# Reading a Binder Interface, Substitution by Substitution

The target is an amino acid-binding protein from Oscillospiraceae, and the binder is a 64-residue minibinder. The site poses a mixed chemical problem. One part is greasy, with the target's Leu83, Tyr100, Ala101 and Ile103 close together. Another is a strand running from Leu34 to Asp38, whose backbone can pair with a strand from a partner. Around these lie charged side chains, such as Asp30, Asp38 and Arg22, and loops with exposed backbone groups. A binder has to satisfy all of these at once.

The starting design sets helix 1 against the greasy part, pairs its strand 2 with the target strand, and lays helix 2 across Leu17, Ala18 and Thr21. All structures and all verdicts on binding here come from computation, not from experiments.

Target sequence: MTVTQLSIFVENQPGRLAAVTRTLGEAGVDIQALSIADTSEFGVLRLIVNATDLAAQVLRDAGYRVTLTKVLAVSVGNTPGGLAKALTALGEEVMVEYCYAFIGRDPRSAYVILRVDDNAKAEALLRPAGFAVLGADDIF

Starting design, the first template: DEEANKTFLDSFSKVLKEREEFVGVLYAEVGGRTYVVISSSKENNDSYKKKAIELLESIKEIYQ

This is the structural model for those sequences.
Amino acid sequence: MTVTQLSIFVENQPGRLAAVTRTLGEAGVDIQALSIADTSEFGVLRLIVNATDLAAQVLRDAGYRVTLTKVLAVSVGNTPGGLAKALTALGEEVMVEYCYAFIGRDPRSAYVILRVDDNAKAEALLRPAGFAVLGADDIF
Amino acid sequence: DEEANKTFLDSFSKVLKEREEFVGVLYAEVGGRTYVVISSSKENNDSYKKKAIELLESIKEIYQ
Repeated sequence: MTVTQLSIFVENQPGRLAAVTRTLGEAGVDIQALSIADTSEFGVLRLIVNATDLAAQVLRDAGYRVTLTKVLAVSVGNTPGGLAKALTALGEEVMVEYCYAFIGRDPRSAYVILRVDDNAKAEALLRPAGFAVLGADDIF
Repeated sequence: DEEANKTFLDSFSKVLKEREEFVGVLYAEVGGRTYVVISSSKENNDSYKKKAIELLESIKEIYQ
């Protein structure tokens, strides 16, 4: 079970990230999770949103380069070390390329987004270790 | 619960710093929700921090 991440390539110029946010807000798209990977040439903005196809459409129409990526959303609770415990469960079996987090409405609803090399294998390791792997309907 | 959120995010930041060279974690309450911005870079400069700030400030403006 996966969720879909948007990856948007954004020029390293003030105001460019804010423009993405404005485009999404004007289209009525809600943002759940955010991450930015900075490079010397551009930023990669990673988003989890409630309306992925609409978001991709409006951003592409506005001229942004957008890709879609399937990632894991893992409920880790709101306790210290939740991410570390999840990574331990994956061990060396699965490569984690990056991760980020978001907070749900319930204070005990902390979530980690994991980009891994093998989603099915990661899920099979995480569930027996007691981690819930969630779909879009579970996190919105 | 702001204390639980802060504790989780501090722990999360520590794990990320062990995996990536440079990481920024910002968050704010906007429209009854907590938004978290995580930024990362292979370079120790101000760029990733400025991007995180710009992104969070735009969230405050647009999603209030």

## E20G + S39V

In the template, Glu20 sits in a loop and only grazes the target's Tyr98. Ser39, on strand 2, lightly touches the target's Ile36. Does this pair of substitutions do anything to binding at all?

Prediction: Yes, it weakens it, and the template stands. Val39 now packs against the target's Ile36, while Gly20 has no lasting contact. Elsewhere, Ser11 loses its hydrogen bond to the backbone of the target's Gly81, and Tyr48 loses its contacts with Asp38. One greasy contact probably doesn't repay those polar losses, though the contacts can't divide the blame.

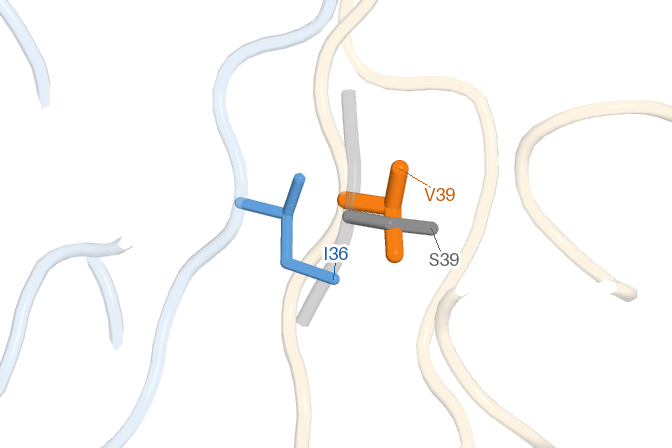
Close-up of S39V beside the target's Ile36, with the old side chain in gray, the new one in orange and target residues in blue. Dashes in these pictures mark polar contacts in a single prediction; the text follows the consensus of the predictions, so the two can differ.

## R19G + L55V

Arg19, on helix 1, hydrogen-bonds to the backbone of the target's Val96 and packs on that residue. Leu55, on helix 2, packs on the target's Leu34. If you can, please tell me: with both substitutions, does the binder become less sticky toward the target?

Prediction: Yes, much less sticky, so the template is unchanged. The modelled complex is too uncertain to read contacts from. Both new side chains are smaller, and glycine has no side chain to reach Val96, so lost contact is a plausible cause. The pair doesn't show which change matters more.

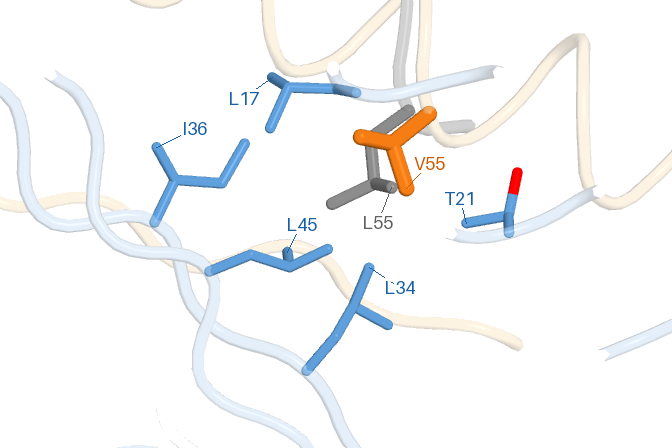
Close-up of L55V near the target's Leu17, Leu34 and Leu45.

## F12Y + Y63F

Phe12, on helix 1, packs among the target's Leu83, Cys99, Tyr100, Ala101 and Val112. Tyr63, in the loop at the binder's end, packs on the target's Thr21 and Ile31 and hydrogen-bonds to the backbone of Gly25 and Val29. True or false: this mutant is a weaker binder of the target?

Prediction: True, and by a large margin; the template remains. Tyr12 gains hydrogen bonds to the target backbone at Cys99, Tyr100 and Ala101 but no longer packs on Val112. Phe63 packs on Gly25 and Ile31, yet without a hydroxyl it can't make the old hydrogen bonds. That loss may contribute, as may a polar group placed in a greasy pocket.

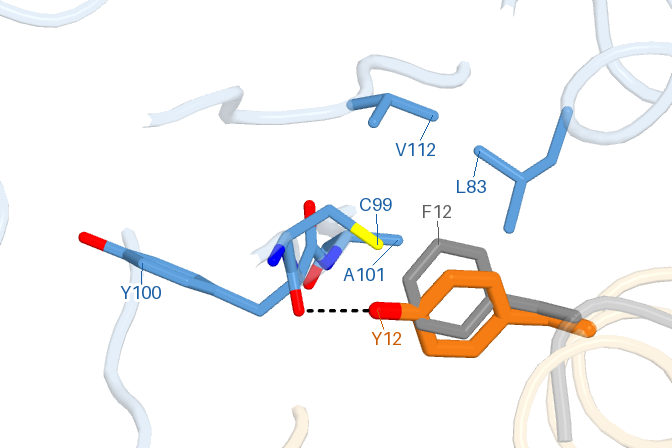
Close-up of F12Y among the target's Leu83, Tyr100, Ala101 and Val112.

## R33H + I59P

Arg33, on strand 2, forms a salt bridge with the target's Asp30 and hydrogen-bonds to Gln32 and to the backbone of Ile31. Ile59, on helix 2, packs on the target's Leu34. Do these substitutions do anything to binding at all?

Prediction: Yes, they weaken it badly, and the template holds. No reliable arrangement of the two proteins emerges, so there are no new contacts to interpret. Proline tends to disrupt a helix, which makes I59P a reasonable suspect, but the loss of Arg33 can't be excluded.

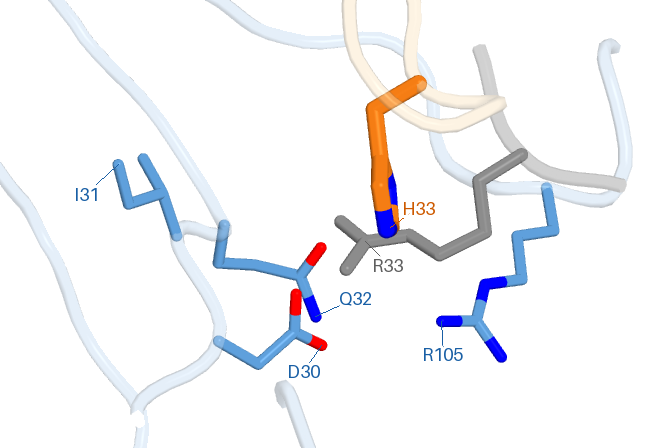
Close-up of R33H near the target's Asp30, Ile31 and Gln32.

## R19A + S58D

Arg19 again starts with its hydrogen bond to the backbone of the target's Val96. Ser58, on helix 2, packs on the target's Ala18 and Thr21 and hydrogen-bonds to Thr21. With both replaced, does the binder grip the target less tightly?

Prediction: Yes, less tightly, and the template carries on. Ala19 finds no steady partner, while Asp58 still packs on Ala18 and Thr21 but loses the hydrogen bond. Glu54 also loses its contacts with the target's Gly15. Alanine is probably too short to replace arginine's reach, though the effect of Asp58 isn't separated.

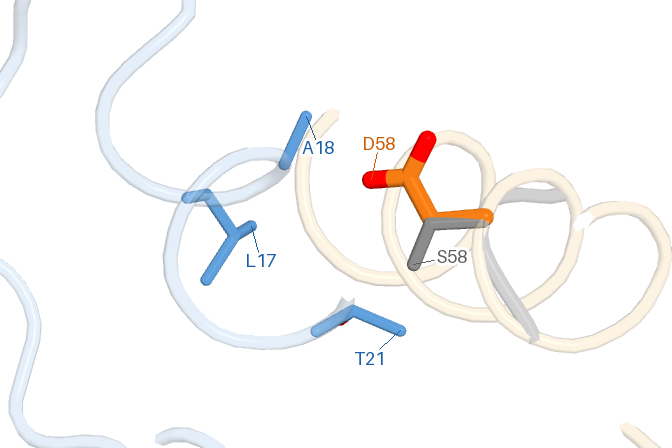
Close-up of S58D beside the target's Leu17, Ala18 and Thr21.

## A4V + K51Y

Ala4, near the start of helix 1, barely reaches the target's Asn78. Lys51, on helix 2, forms a salt bridge with the target's Asp38, hydrogen-bonds to Asn12 and packs on Leu17 and Ile36. True or false: the mutant binds the target more weakly?

Prediction: True, it binds more weakly, so the template is kept. Val4 has no steady contact. Tyr51 packs on Asn12 and Leu17 and hydrogen-bonds to the backbone of Asn12, but it carries no positive charge to pair with Asp38. That missing charge is a likely part of the cost.

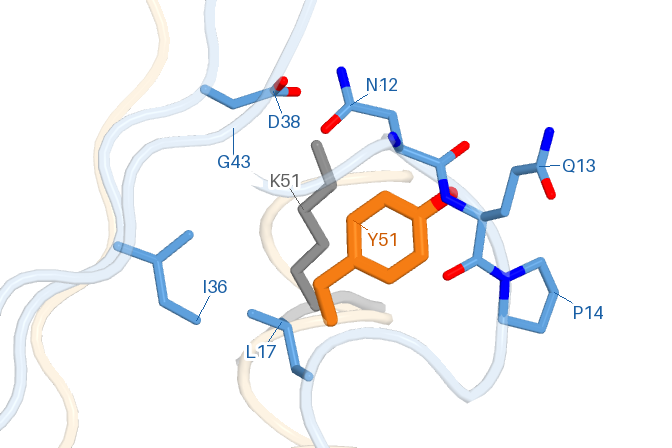
Close-up of K51Y near the target's Asn12, Leu17, Ile36 and Asp38.

## D1W + S41T

Asp1, in the loop that opens the chain, has no steady contact with the target. Ser41, on strand 2, just grazes the target's Asp38. Does this pair change binding at all?

Prediction: Yes, it weakens it greatly, and the template is retained. Trp1 now packs on the target's Pro107, while Thr41 touches Asp38 as lightly as serine did. The listed contacts don't explain so large a drop. A new contact is evidently no guarantee of a better prediction.

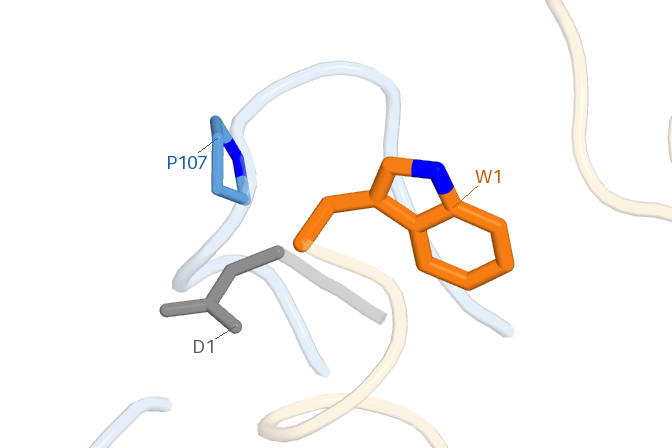
Close-up of D1W beside the target's Pro107.

## R33E + E54D

Arg33 holds the target's Asp30, Ile31 and Gln32 as before. Glu54, on helix 2, hydrogen-bonds to the target backbone from Gly15 to Ala18 and packs on Gly15, Leu17 and Ala18. Please tell me, if you can: does this mutant stick less well to the target?

Prediction: Yes, far less well, and the template stays in place. The predicted complex isn't dependable enough to give contacts. Glu33 would put a negative charge where a positive one had faced the negative Asp30, so repulsion is a likely reason, although E54D came along with it.

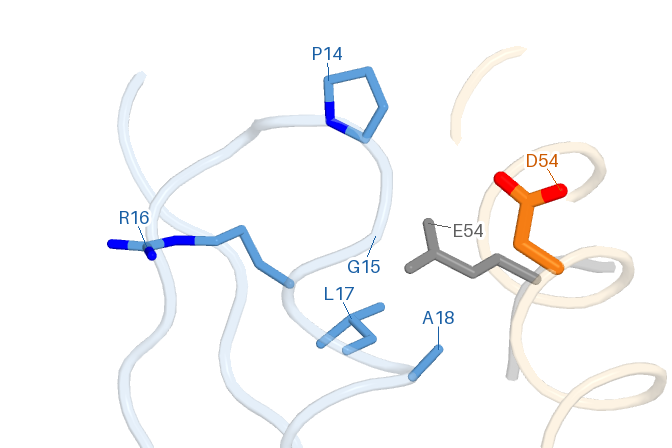
Close-up of E54D, from the mutant that also carries R33E, near the target's Gly15, Arg16, Leu17 and Ala18.

## K42A + E54D

Lys42, in a loop, lightly touches the target's Asp38. Glu54 has the same contacts with Gly15 to Ala18 as in the previous question. True or false: this pair makes the binder a weaker binder of the target?

Prediction: False; its binding barely shifts, and the template isn't replaced. Ala42 still grazes Asp38, and Asp54 has no steady contact. The shorter acid probably can't reach the target backbone, yet the prediction tolerates this. That throws more suspicion on R33E in the previous mutant.

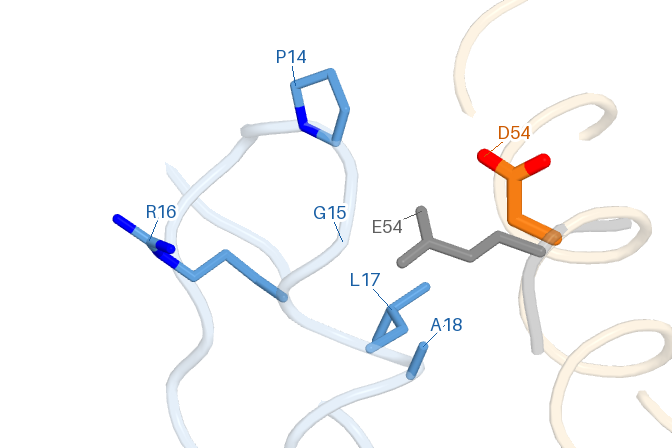
Close-up of E54D, from the mutant that also carries K42A, near the target's Gly15, Arg16, Leu17 and Ala18.

## A4R + V15T

Ala4 barely reaches the target's Asn78. Val15, on helix 1, packs on the target's Leu83. Does this pair of substitutions affect binding at all?

Prediction: Yes, it strengthens it, so both substitutions enter the template. Arg4 packs on the target's Asn78 and Arg108, and Thr15 packs on Leu83 and Ala84. The longer arginine likely helps by reaching more surface, despite sitting near a like charge on Arg108. The two changes aren't tested apart.

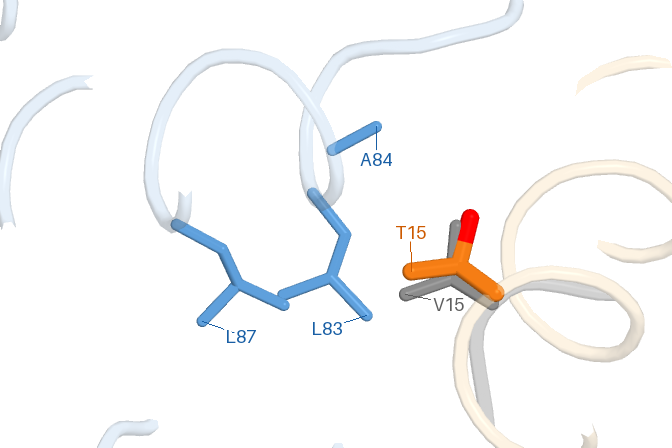
Close-up of V15T beside the target's Leu83, Ala84 and Leu87.

## K51N + E61Q

Lys51 still has its salt bridge with the target's Asp38 and its hydrogen bond to Asn12. Glu61, on helix 2, forms a salt bridge with the target's Arg22. With both charges removed, is the binder less sticky?

Prediction: No, about equally sticky, and the template doesn't change. Asn51 keeps its packing on Leu17 and Ile36, while Gln61 has no steady contact. Neither salt bridge survives, so these charges seem less decisive than they look, at least when the replacements are polar.

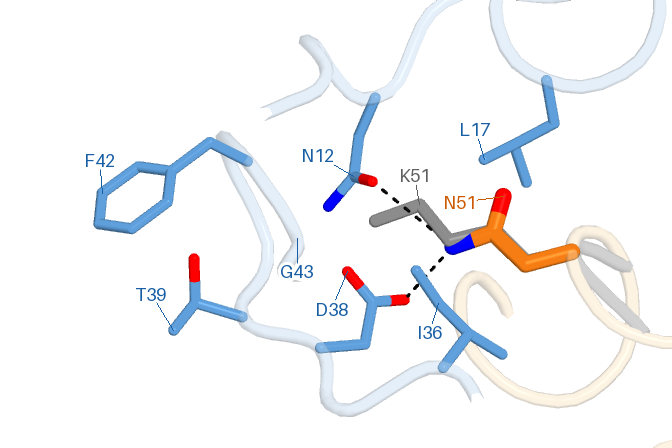
Close-up of K51N near the target's Asn12, Leu17, Ile36 and Asp38.

## F8I + F12M

Phe8, on helix 1, packs on the target's Val76, Asn78, Thr79, Ala101, Ile103 and Ala110. Phe12 fills the neighboring space by Leu83, Cys99, Tyr100, Ala101 and Val112. True or false: this mutant is the weaker binder?

Prediction: True, it is weaker, and the template persists. Ile8 keeps only Asn78, and Met12 packs on Leu83, Ala101 and Ala110. Arg4 and Asn5 also lose contacts with Asn78. Aliphatic side chains probably fill this space less well than the two aromatic rings, but the pair doesn't rank the two positions.

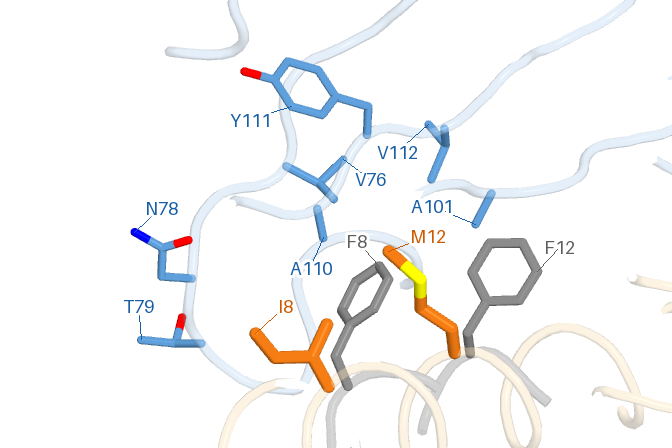
Close-up of F8I and F12M among the target's Val76, Asn78, Ala101, Ala110 and Val112.

## L55F + Y63W

Leu55 packs on the target's Leu34 and Leu45. Tyr63 packs on Thr21, Gly25 and Ile31 and hydrogen-bonds to the backbone of Gly25 and Val29. Do these larger side chains do anything to binding?

Prediction: Yes, they weaken it sharply, leaving the template as it was. Phe55 gains packing on the target's Leu17, Thr21 and Leu47, but Trp63 only grazes Val29, Asp30 and Ile31. The lost hydrogen bonds of Tyr63 are a likely factor, and extra bulk at position 55 doesn't make up for them.

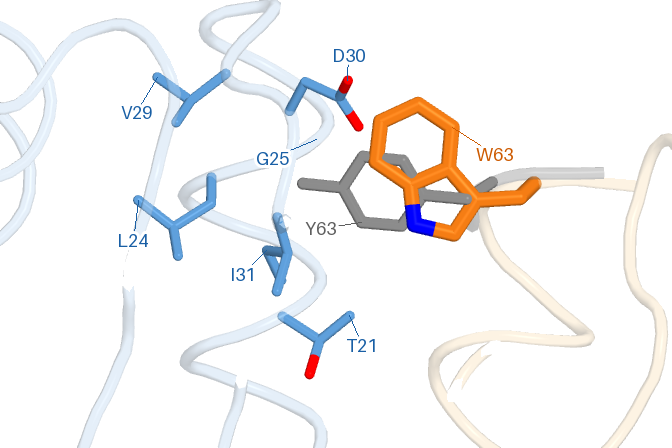
Close-up of Y63W near the target's Thr21, Gly25, Val29 and Ile31.

## S40N + I62M

Ser40, on strand 2, pairs backbone to backbone with the target's Ile36 and Asp38. Ile62, on helix 2, packs on the target's Thr21 and Arg22. If you can say, does the mutant hold the target less firmly?

Prediction: Yes, much less firmly, so the template survives. Asn40 keeps the pairing with Ile36 but loses that with Asp38. Met62 moves to Leu24, Gly25 and Ile31. Ser47 and Tyr48 also let go of Asp38, and this loosened polar network may underlie the drop.

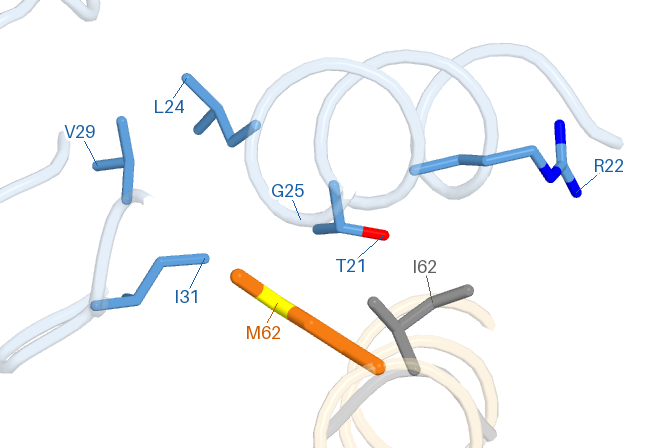
Close-up of I62M near the target's Thr21, Arg22, Leu24 and Ile31.

## T7A + S40T

Thr7, on helix 1, packs on the target's Pro80. Ser40 pairs through its backbone with the target's Ile36 and Asp38. True or false: the two substitutions together make a weaker binder?

Prediction: False, they make a stronger one, and both join the template beside Arg4 and Thr15. Ala7 still packs on Pro80, and Thr40 keeps both backbone pairings. The contacts are essentially those of before, so they don't explain the gain. Threonine's general preference for strands may help.

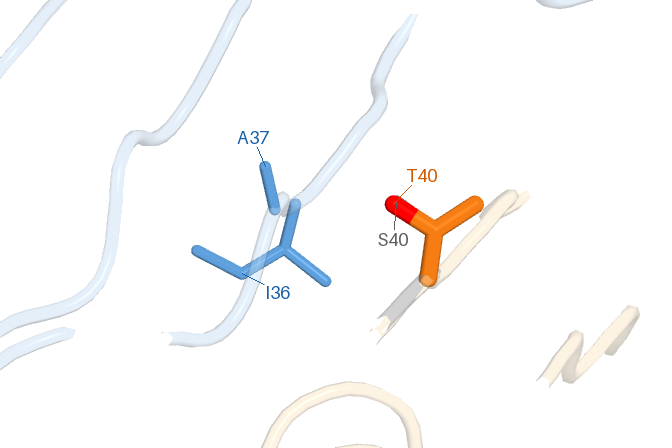
Close-up of S40T beside the target's Ile36 and Ala37.

## K51Y + I62G

Lys51 binds the target's Asp38 and Asn12, and Ile62 packs on Thr21 and Arg22. Does changing both alter binding at all?

Prediction: Yes, it weakens it, and the template stays put. Tyr51 again packs on Asn12 and Leu17 without the salt bridge to Asp38, and Gly62 makes no steady contact. With no side chain at 62, greasy packing is lost, which probably adds to the cost.

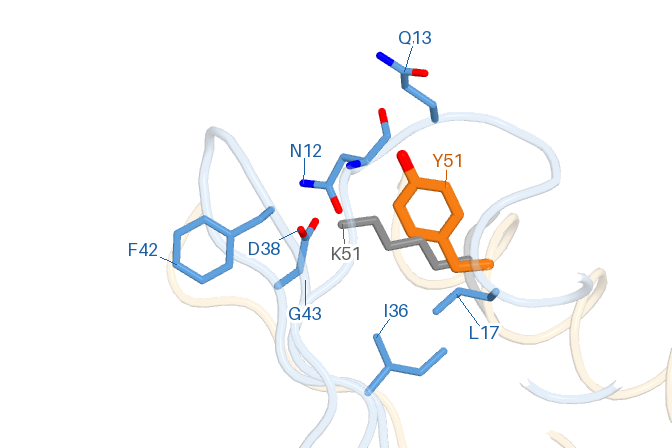
Close-up of K51Y, from the mutant that also carries I62G, near the target's Asn12, Leu17, Ile36 and Asp38.

## N5D + Y48F

Asn5, on helix 1, hydrogen-bonds to the target's Asn78 and packs on Ile103. Tyr48, on helix 2, packs on the target's Asp38 and hydrogen-bonds to it through its own backbone. Is this mutant less sticky toward the target?

Prediction: Yes, far less sticky, and the template is kept. Asp5 retains both of its contacts, but Phe48 shifts from Asp38 to Ile36. Thr40 loses its backbone pairing with Ile36 and Asp38, and that lost strand pairing is the likeliest visible reason. Neither substitution can be singled out.

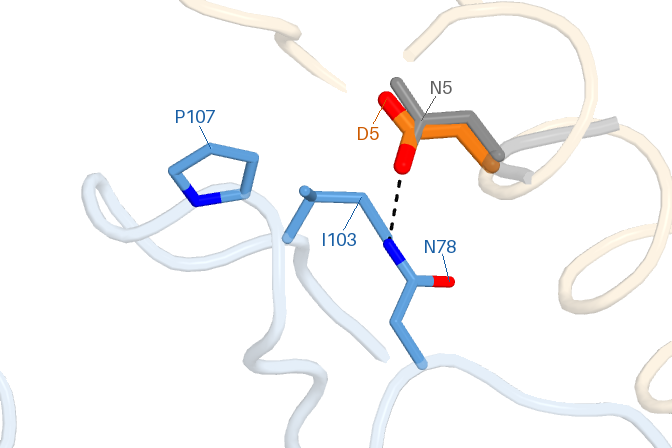
Close-up of N5D near the target's Asn78, Ile103 and Pro107.

## R33Q + E54R

Arg33 has its salt bridge with the target's Asp30 and its hydrogen bonds to Gln32 and the backbone of Ile31. Glu54 spans the target's Gly15 to Ala18. True or false: replacing both gives a weaker binder?

Prediction: False; binding hardly moves, and the template is final as it stands. Gln33 keeps both hydrogen bonds without the salt bridge, and Arg54 only grazes Leu17. A neutral side chain that can still hydrogen-bond appears to be enough at position 33.

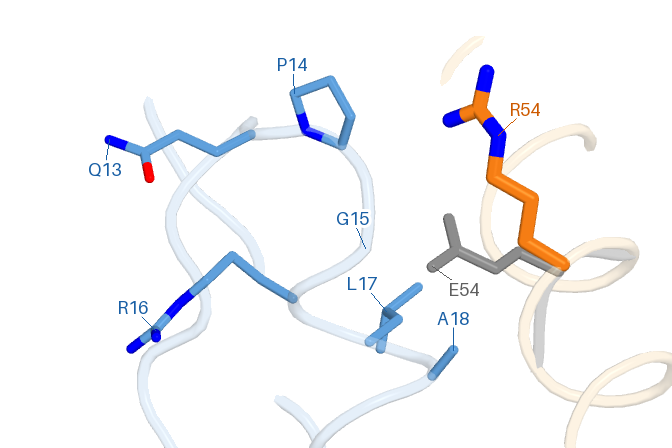
Close-up of E54R near the target's Gly15, Arg16, Leu17 and Ala18.

## The best design overall

The best prediction is the T7A + S40T mutant, which also carries A4R + V15T. It is expected to bind better than the starting design.

Final design: DEERNKAFLDSFSKTLKEREEFVGVLYAEVGGRTYVVISTSKENNDSYKKKAIELLESIKEIYQ

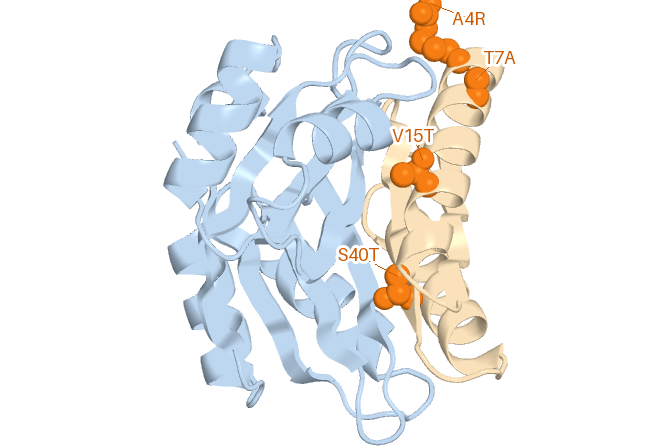
The whole final complex, with the target in pale blue, the binder in pale orange and the side chains that differ from the start as orange spheres.

## What this target wants from a binder

The predictions favor an aromatic core on helix 1. Phe8 and Phe12 fill the greasy space around the target's Leu83, Ala101 and Ile103, and every replacement tried there sits in a losing pair. Nearby, Arg4 and Thr15 arrive together with a gain, so they are worth keeping as a pair. Arg19 should stay long and able to hydrogen-bond near Val96, since glycine and alanine both appear in weaker mutants.

On strand 2, the backbone pairing with Ile36 and Asp38 deserves protection. Threonine at position 40 keeps it and comes with a gain, while asparagine loses part of it in a much weaker mutant. Position 33 wants a side chain that hydrogen-bonds, and arginine or glutamine will do. An acid facing Asp30 is best avoided.

On helix 2, leucine suits position 55, as smaller valine and larger phenylalanine both accompany large losses. Isoleucine remains the safest choice at 62. Position 51 accepts lysine or asparagine, but tyrosine is in a weaker mutant both times. Position 54 is forgiving, despite its many contacts. Tyr63 needs both its ring and its hydroxyl, judging by the failures that include phenylalanine or tryptophan.

Finally, proline within helix 2 is a poor bet, and added bulk isn't a reliable gain. Most of these lessons come from paired substitutions, so they remain inferences about positions rather than proof.